# Shaping an antibody against a bacterial DUF3761 protein

The starting design is an antibody Fv that sits across the strands and neighbouring loops of a bacterial DUF3761 domain-containing protein.

Target: MSVAAQTPAAQPVAKQGACPSGYHSSGNYCTPSSANARFALPHVGSCPSGYHTSGAYCLASSGGAKAAIVKSGSCPSGYHTSGAYCLRN

Starting design: VH: QVKLVQSGAEVKKPGASVKVSCKASGYTITFYFIAWVRQAPGQGLEWIGEILALDSHKNYAQKFQGRATMTADTSTSTVYMELSSLRSEDTAVYYCARAWSLEVEGAVWGQGTTVTVSS VL: DIQMTQSPSSLSASVGDRVTITCQASQDIDDDINWYQQKPGKAPKLLIYYASDLQSGVPSRFSGSGSGTDYTFTISSLQPEDIATYYCQQGHTPPPTFGGGTKVEIK

Computed backbone of the complex, before any changes:
């Protein structure tokens, strides 16, 4: 039973002031500057396991961090609650 | 569901240019890098560069800087790679690929486009 | 650029044998290494990512291990359908770079 999953490819995140490391400003987004960028989320509470605070964002600490999304109601199938976030099982 | 479909084989003379297309379906190309990788006959894999369609942000391997040009057309979900000043050592299969997404673990690769450069 | 030294360049083994392929990176890549299988005329297929994580749908006979600069890919019991060339690839430091490949054949 393998449960390990890495973060998905980094994607644009809504800009909240300065962009996190590895991202550049592009309109209303902080946009990854390369496919190597770490996955980022808005900082809306304590960052989920595998992420650290970077300004207004939670930034994956490694490529091995699990996928996470900001919690809005119940977490989707395949995710569990982690504070203000849903974290991939 | 997620597919990358590339244009057909090309035969070129030295000094010419080639433009290879990569059409995506099953996802929105705007938000993900598409990379280009090539493989000469009997050889390994070589990364050429990548493009993010949202803002046309591009990174090229140093070896290809000045010769490779990537573009994206979000209205057709298509990415292009053009290689200029072709030489015989540019003979290779050219692949487009993208990293895995939240719904699917694993990279998605196009089927490859054979480019042959010969006199 | 990070150099990925893959060995051996080729090997022959019998069905059921354990096959081991190694990659050495020119610097620490923090487990950011993928392993691909490529059959003739086909695009590479991802088998292992982040050193040891098995891609969905990949048989459990495939595994990866290692750390730092030294990484290993293993087929625990070689099957006829595993005839292919295998590549490692680091994703730690741009540009991504590949090992030279290992051609696996059945003897």
């Amino acid at each position: 039973m393998s449960v390990a999953a890495q973060t998905p490819a980094a994607q644009p995140v809504a800009k909240q002031g300065a962009c996190p490391s590895g991202y550049h400003s592009s309109g209303n987004y902080c946009t990854p500057s390369s496919a190597n960028a770490r996955f980022a989320l808005p900082h809306v509470g304590s960052c989920p396991s595998g992420y650290h605070t970077s300004g207004a964002y939670c930034l994956a600490s490694s490529g091995g961090a699990k996928a996470a999304i900001v919690k809005s109601g119940s977490c989707p199938s395949g995710y569990h609650t982690s504070g203000a976030y849903c974290l991939r099982n | 569901q997620v597919k990358l479909v590339q244009s057909g084989a090309e035969v070129k003379k030295p000094g010419a240019s080639v433009k290879v297309s990569c059409k995506a379906s099953g996802y929105t190309i705007t938000f993900y890098f598409i990379a280009w990788v090539r493989q000469a006959p009997g050889q390994g894999l070589e990364w050429i560069g990548e493009i993010l369609a949202l803002d046309s942000h591009k990174n090229y391997a140093q070896k290809f800087q000045g010769r490779a040009t990537m573009t994206a057309d979000t209205s057709t979900s298509t990415v292009y790679m053009e290689l200029s000043s072709l030489r015989s050592e540019d003979t290779a299969v050219y692949y487009c690929a993208r990293a895995w997404s939240l719904e699917v673990e694993g990279a998605v690769w196009g089927q490859g486009t054979t480019v042959t450069v010969s006199s | 650029d990070i150099q990925m030294t893959q060995s051996p360049s080729s090997l022959s083994a019998s069905v059921g044998d354990r096959v081991t392929i190694t990659c050495q990176a020119s610097q620490d890549i923090d487990d950011d290494i993928n392993w691909y299988q490529q059959k003739p005329g086909k695009a590479p297929k991802l088998l292992i990512y982040y050193a040891s994580d098995l891609q969905s749908g990949v048989p459990s006979r495939f595994s990866g291990s290692g750390s730092g600069t030294d990484y290993t890919f293993t087929i625990s019991s070689l099957q006829p359908e595993d005839i292919a060339t295998y590549y490692c690839q680091q994703g730690h430091t741009p540009p991504p770079t590949f090992g030279g490949g290992t051609k696996v054949e059945i003897k």

Binder residues carry H: (heavy) or L: (light), target residues have no prefix, and numbering runs sequentially along each chain. All structures and outcomes here are computed predictions, not measurements.

CDR-H2 covers the strand residues His24, Ser26, Tyr29 and Thr31. In CDR-H1, H:Phe33 lies along Pro32 to Ala35, while CDR-H3 follows the loop from Gln6 to Ala9. The light chain reaches Gln6, Asn36 and the loop around Gly63.

## Round 1

H:F31L/H:L54R/H:N59R/L:Y50F scores far below the starting design. Originally, H:Phe31 and H:Leu54 rest on Pro12, the leucine also meets Tyr29, H:Asn59 hydrogen-bonds to the Ser33 backbone, and L:Tyr50 covers Gly63 and Gly64. The variant cannot be placed reliably, so its contacts are unknown. Long, charged arginines may suit neither a hydrophobic patch nor a short polar contact.

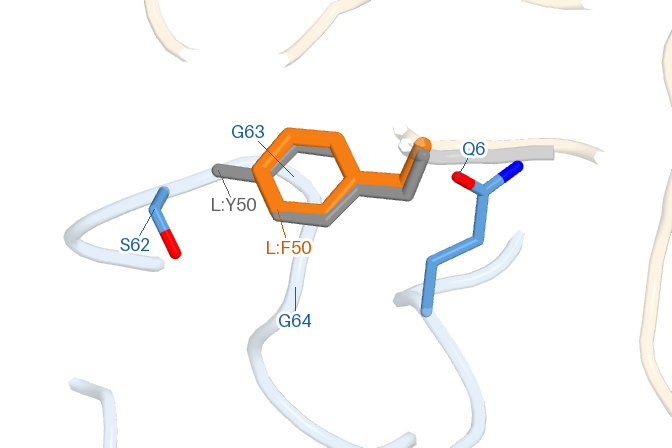
L:Y50F overlaid on the earlier pose near Ser62, Gly63 and Gly64, with the old side chain gray, the new one orange and target residues blue. These views use one predicted model apiece and draw its polar contacts as dashes; some don't hold up in repeat predictions, and the text doesn't count them.

## Round 2

H:Y32R/H:L54I/H:A99T/L:Y50F also lands far below the start, with no dependable pose. It removes H:Tyr32, which lies against Ala9 and hydrogen-bonds to Gln11, and puts β-branched residues beside Pro12 and Ala9. L:Y50F, which deletes a hydroxyl near Gly63, recurs here, but its effect cannot be separated from the others.

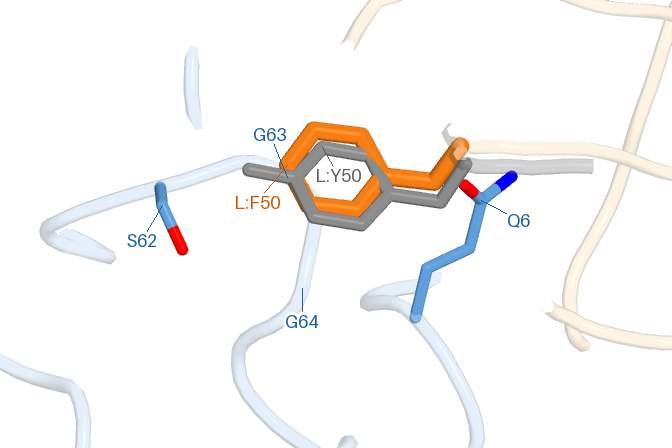
L:Y50F on the earlier pose, beside Gln6 and Ser62 to Gly64.

## Round 3

The pair H:F31L/H:E103S scores far below the starting design. H:Phe31 gives up the ring that meets Pro12, whereas H:Glu103 has no consistent partner to lose. Aromatic rings often stack well on proline, but with the variant's placement uncertain, the contacts do not establish why the drop is so large.

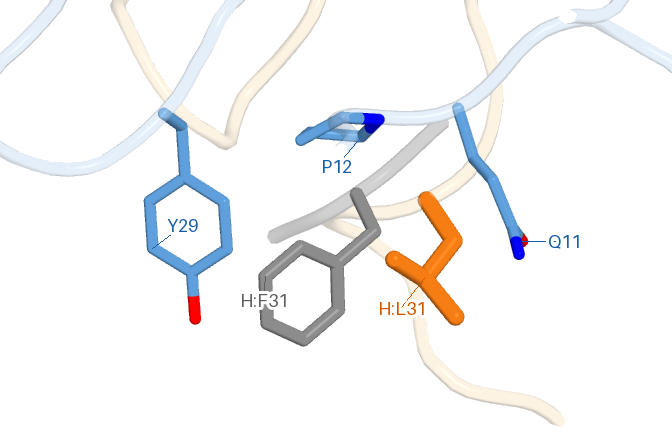
H:F31L on the earlier pose, with Gln11, Pro12 and Tyr29.

## Round 4

With H:F31L/H:E50K/H:D55T/L:Y49N, the design falls far below the start and has no trustworthy pose. Both carboxylates being replaced accept hydrogen bonds: H:Glu50 from the Ala35 backbone, and H:Asp55 from His24 and Ser26. Lysine's charged amine cannot accept such a bond, and threonine may not span the same partners. The rings resting on Pro12 and on Ala5 and Gln6 go too.

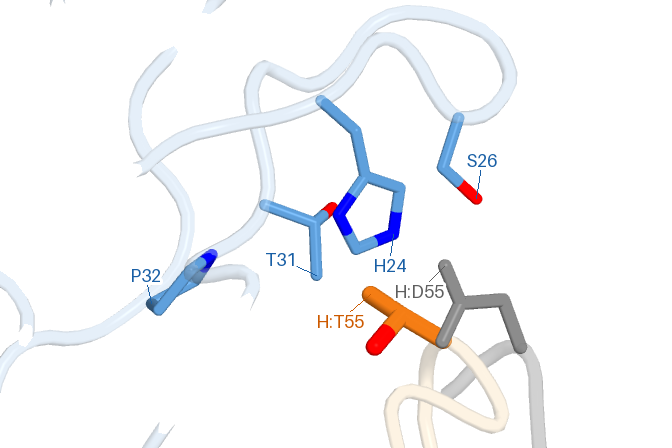
H:D55T on the earlier pose, facing His24, Ser26 and Thr31.

## Round 5

H:F33I/H:N59H scores far below the start. Both mutations affect one stretch of the target, since H:Phe33 spans Pro32 to Ala35 and H:Asn59 bonds to the Ser33 backbone. No reliable arrangement emerges. Isoleucine may lack the flat face this stretch needs, or histidine may misplace the hydrogen bond.

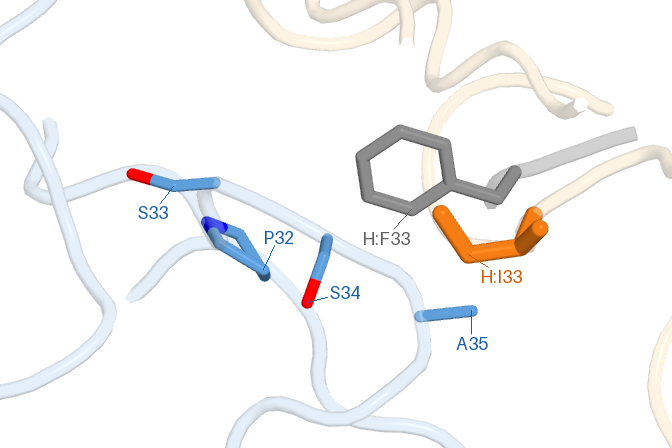
H:F33I on the earlier pose, along Pro32 to Ala35.

## Round 6

H:Y32S/H:L52E/H:E105T/L:H92N comes out far below the starting design. Serine removes the ring next to Ala9 and Gln11, and glutamate puts a charge where leucine meets Thr31. L:His92 bonds to Asn36 through its backbone, and H:Glu105 only grazes Arg88, so the first two mutations seem likelier causes. The new pose is too uncertain to confirm this.

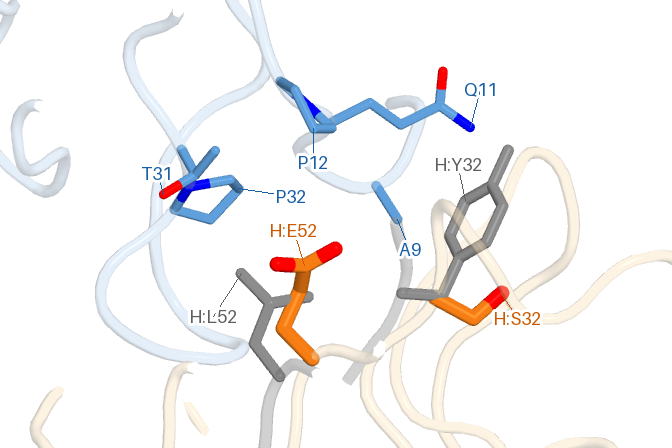
H:Y32S/H:L52E with Ala9, Gln11, Pro12, Thr31 and Pro32.

## Round 7

H:L52Y/H:W100S scores about level with the start, which remains the best design so far. The binder shifts, and H:Tyr52 leans on Pro32 where leucine met Thr31. H:Trp100 covered Gln6 to Pro8 and shared a backbone hydrogen bond with Ala9, whereas serine merely brushes Ala9.

H:Asp55 gains a bond to Thr31 but sits less closely on Ser26, H:Tyr32 loses its bond to Gln11, and H:Leu102 leaves Pro8. Both mutations may be neutral, or a gain may offset a loss.

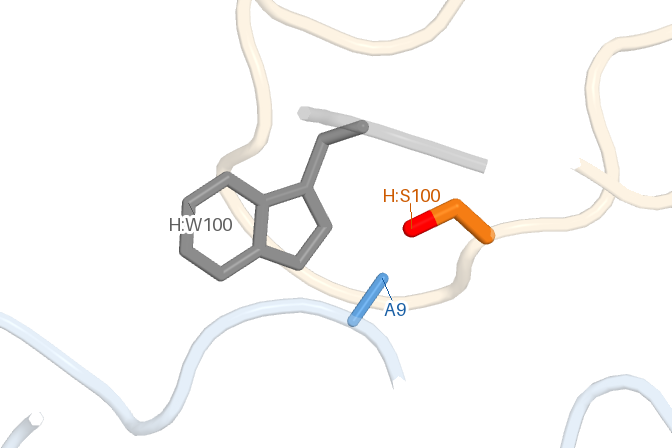
H:W100S near Ala9, with the old binder laid onto the new pose.

## Round 8

H:L54D/H:D55S/H:S101I/L:Y50F ends far below the start, without a credible pose. Aspartate brings charge to the Pro12 and Tyr29 patch, where shedding its water would probably be costly, and serine replaces the carboxylate bonded to His24 and Ser26. Added bulk at H:Ser101, which skims Pro8, and the hydroxyl lost from L:Tyr50 may also contribute.

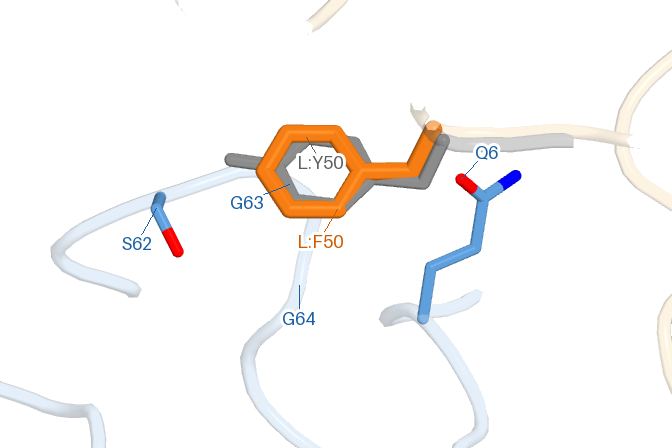
L:Y50F superimposed on the earlier pose, near Gln6, Gly63 and Gly64.

## Round 9

H:L54F/H:L102T/H:E103S/H:V104S scores above the start and becomes the best design so far, so all four mutations carry forward. In a shifted pose, H:Phe54 keeps leucine's contacts with Pro12 and Tyr29 and extends to Thr31, from which H:Leu52 eases away. H:Thr102 trades leucine's hold on Pro8 for faint contact with Arg38 and Gly63.

Where glutamate and valine had no lasting partners, H:Ser103 hydrogen-bonds to the Thr7 backbone and H:Ser104 to Gln6. L:Asp32 also gains a salt bridge with Arg38. Small hydroxyl groups plausibly suit the polar loop, and a larger ring the hydrophobic patch, but the credit belongs to the set.

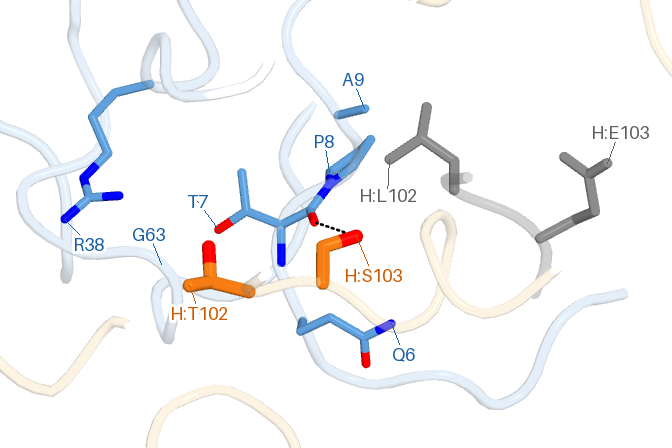
H:L102T/H:E103S among Gln6 to Ala9, Arg38 and Gly63, with the old binder laid onto the new pose.

## Round 10

H:S103D/H:E105F scores below the round 9 design. Aspartate loses serine's bond to the Thr7 backbone, perhaps because a carboxylate cannot donate a hydrogen bond. Phenylalanine finds no stable partner where H:Glu105 brushed Pro8 and Ala9. The salt bridge between L:Asp32 and Arg38 also disappears, showing how effects can spread beyond the mutated chain.

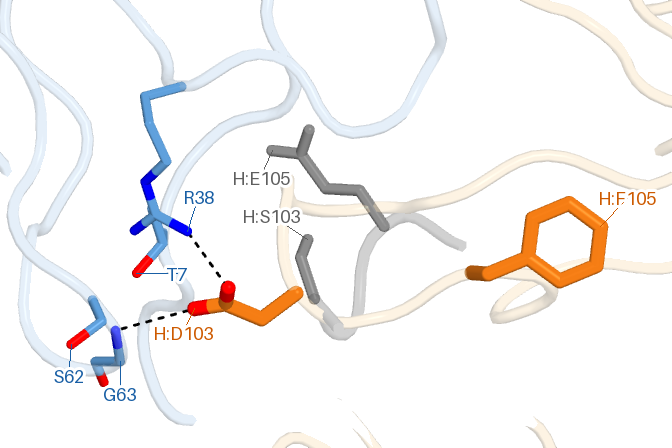
H:S103D/H:E105F with Thr7, Arg38, Ser62 and Gly63, the old binder overlaid on the new pose.

## Round 11

H:D55G/H:S103T/H:S104R/L:T93I drops far below the best design so far and cannot be positioned with confidence. Glycine erases the H:Asp55 side chain, now bonded to His24, Ser26 and Thr31, and may loosen CDR-H2. The serines bonded to Thr7 and Gln6 give way to bulkier residues, another plausible cost. L:Thr93 has only a glancing contact with Asn36 to lose.

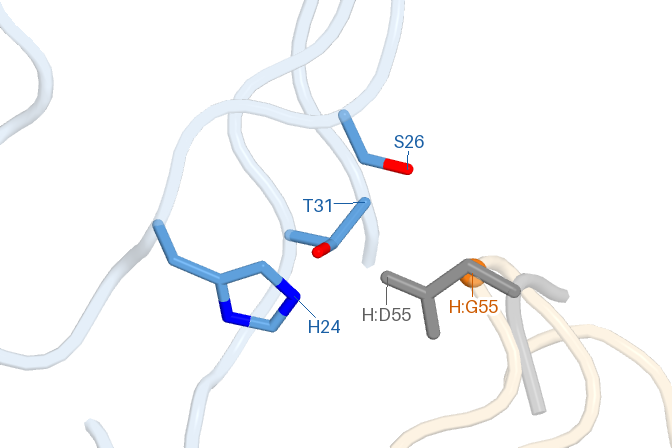
H:D55G on the earlier pose, opposite His24, Ser26 and Thr31.

## Round 12

For H:F33Y/H:D55G/H:A99L/L:P94S, the score is far below that of the round 9 design. The H:Asp55 carboxylate is again removed, along with the proline resting on Asn36. H:Phe33 and H:Ala99 both lie near Ala35, so enlarging them together could crowd that loop, though there is no reliable structure to check.

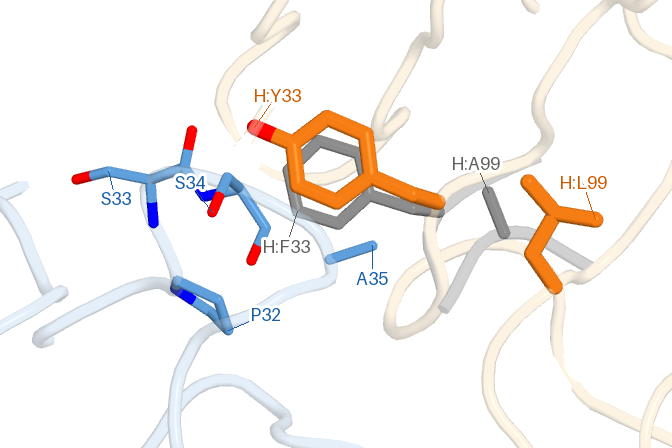
H:F33Y/H:A99L on the earlier pose, beside Pro32 to Ala35.

## Round 13

H:L52Y/L:P96Y scores above the round 9 design, and both mutations are kept. H:Leu52 only skimmed Thr31 and Pro32, but tyrosine settles against both and reaches Pro12. L:Pro96 had no regular contact, whereas L:Tyr96 lies against Asn36 and hydrogen-bonds to its side chain, its backbone and Ser34.

H:Glu50 also gains a bond to Ser34, while Asn36 loses its contact with L:Pro94 and its bond to the L:Gly91 backbone. The tyrosines appear to fill space that smaller residues left open. H:L52Y brought no net gain in the different setting of round 7, so its own share remains unclear.

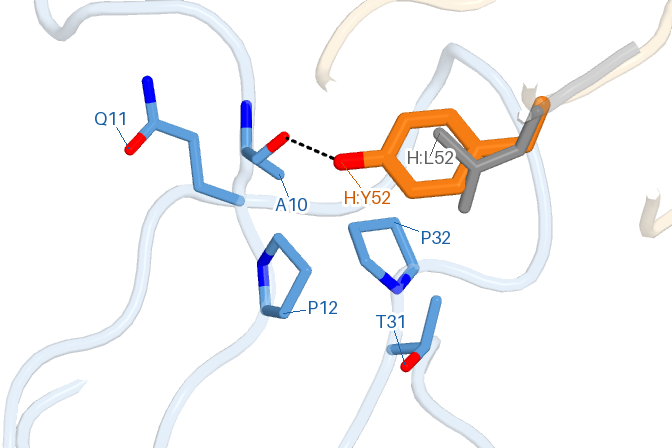
H:L52Y with Ala10 to Pro12, Thr31 and Pro32.

## Round 14

H:F31L/H:E105D roughly ties with the round 13 design and is not carried forward. Leucine keeps phenylalanine's contact with Gln11 but loses Pro12, and H:Asp105 just reaches Ala9 where glutamate had no steady partner. H:Asp55 gains a bond to Thr31 as H:Tyr52 slips off that residue. The H:Phe31 ring thus seems dispensable here, a warning against blaming H:F31L alone for rounds 1, 3 and 4.

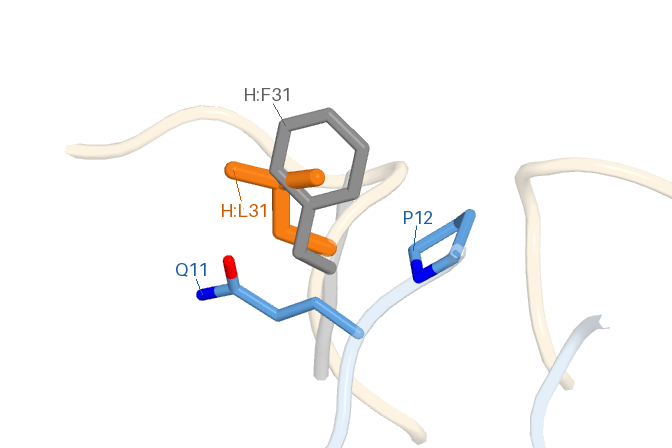
H:F31L next to Gln11 and Pro12.

## Round 15

H:F33N/H:H57Q/H:T102K/L:Y49Q scores far below the best design so far, with no well-defined pose. Amides replace H:Phe33 along Pro32 to Ala35, H:His57 against His24 and Ser33, and L:Tyr49, which covers and bonds to Gln6. Losing so much ring surface is a likely cause. Lysine also adds length and charge where H:Thr102 lightly met Gln6 to Pro8.

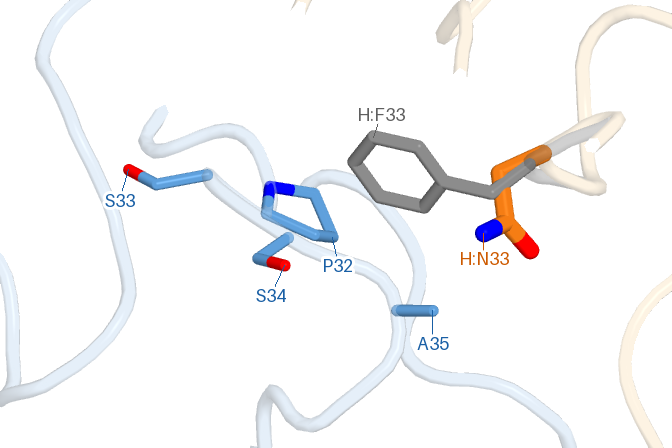
H:F33N on the earlier pose, against Pro32 to Ala35.

## The final design

The round 13 design is the overall best. It carries H:L52Y/H:L54F/H:L102T/H:E103S/H:V104S/L:P96Y and scores far above the start, with an interface predicted at moderate confidence.

Final design: VH: QVKLVQSGAEVKKPGASVKVSCKASGYTITFYFIAWVRQAPGQGLEWIGEIYAFDSHKNYAQKFQGRATMTADTSTSTVYMELSSLRSEDTAVYYCARAWSTSSEGAVWGQGTTVTVSS VL: DIQMTQSPSSLSASVGDRVTITCQASQDIDDDINWYQQKPGKAPKLLIYYASDLQSGVPSRFSGSGSGTDYTFTISSLQPEDIATYYCQQGHTPPYTFGGGTKVEIK

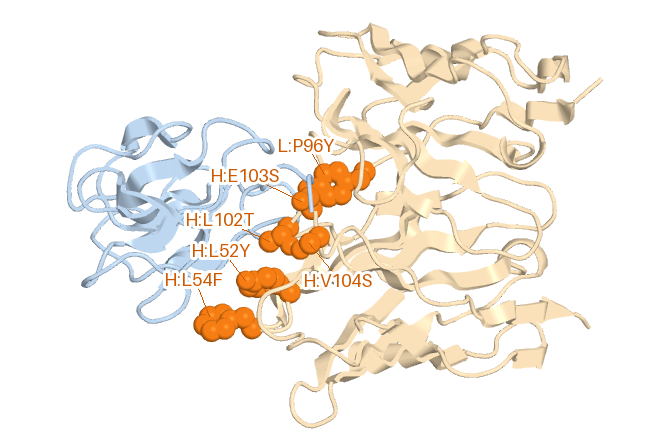
The whole final complex, with the target pale blue, the binder pale orange and side chains that differ from the start as orange spheres.

## What this target wants from a binder

The predictions favor aromatic rings over the target's prolines and the adjoining loop: H:Phe33 along Pro32 to Ala35, H:Tyr52 against Pro12, Thr31 and Pro32, H:Phe54 on Pro12 and Tyr29, and L:Tyr96 at Ser34 and Asn36.

Around these, they favor well-placed polar groups: H:Asp55 for His24 and Ser26, H:Glu50 for Ser34 and Ala35, H:His57 and H:Asn59 for the Ser33 backbone, L:Tyr49 for Gln6, and L:Asp32 for Arg38. Small hydroxyl residues appear to suit CDR-H3, although their hydrogen bonds are not among the final design's main contacts.

They disfavor combinations that replace H:Phe33, H:Asp55, H:Tyr32, L:Tyr49 or L:Tyr50, or that put charge in place of H:Tyr52 or H:Phe54. Every variant carries several mutations, so these preferences are inferences from groups of changes.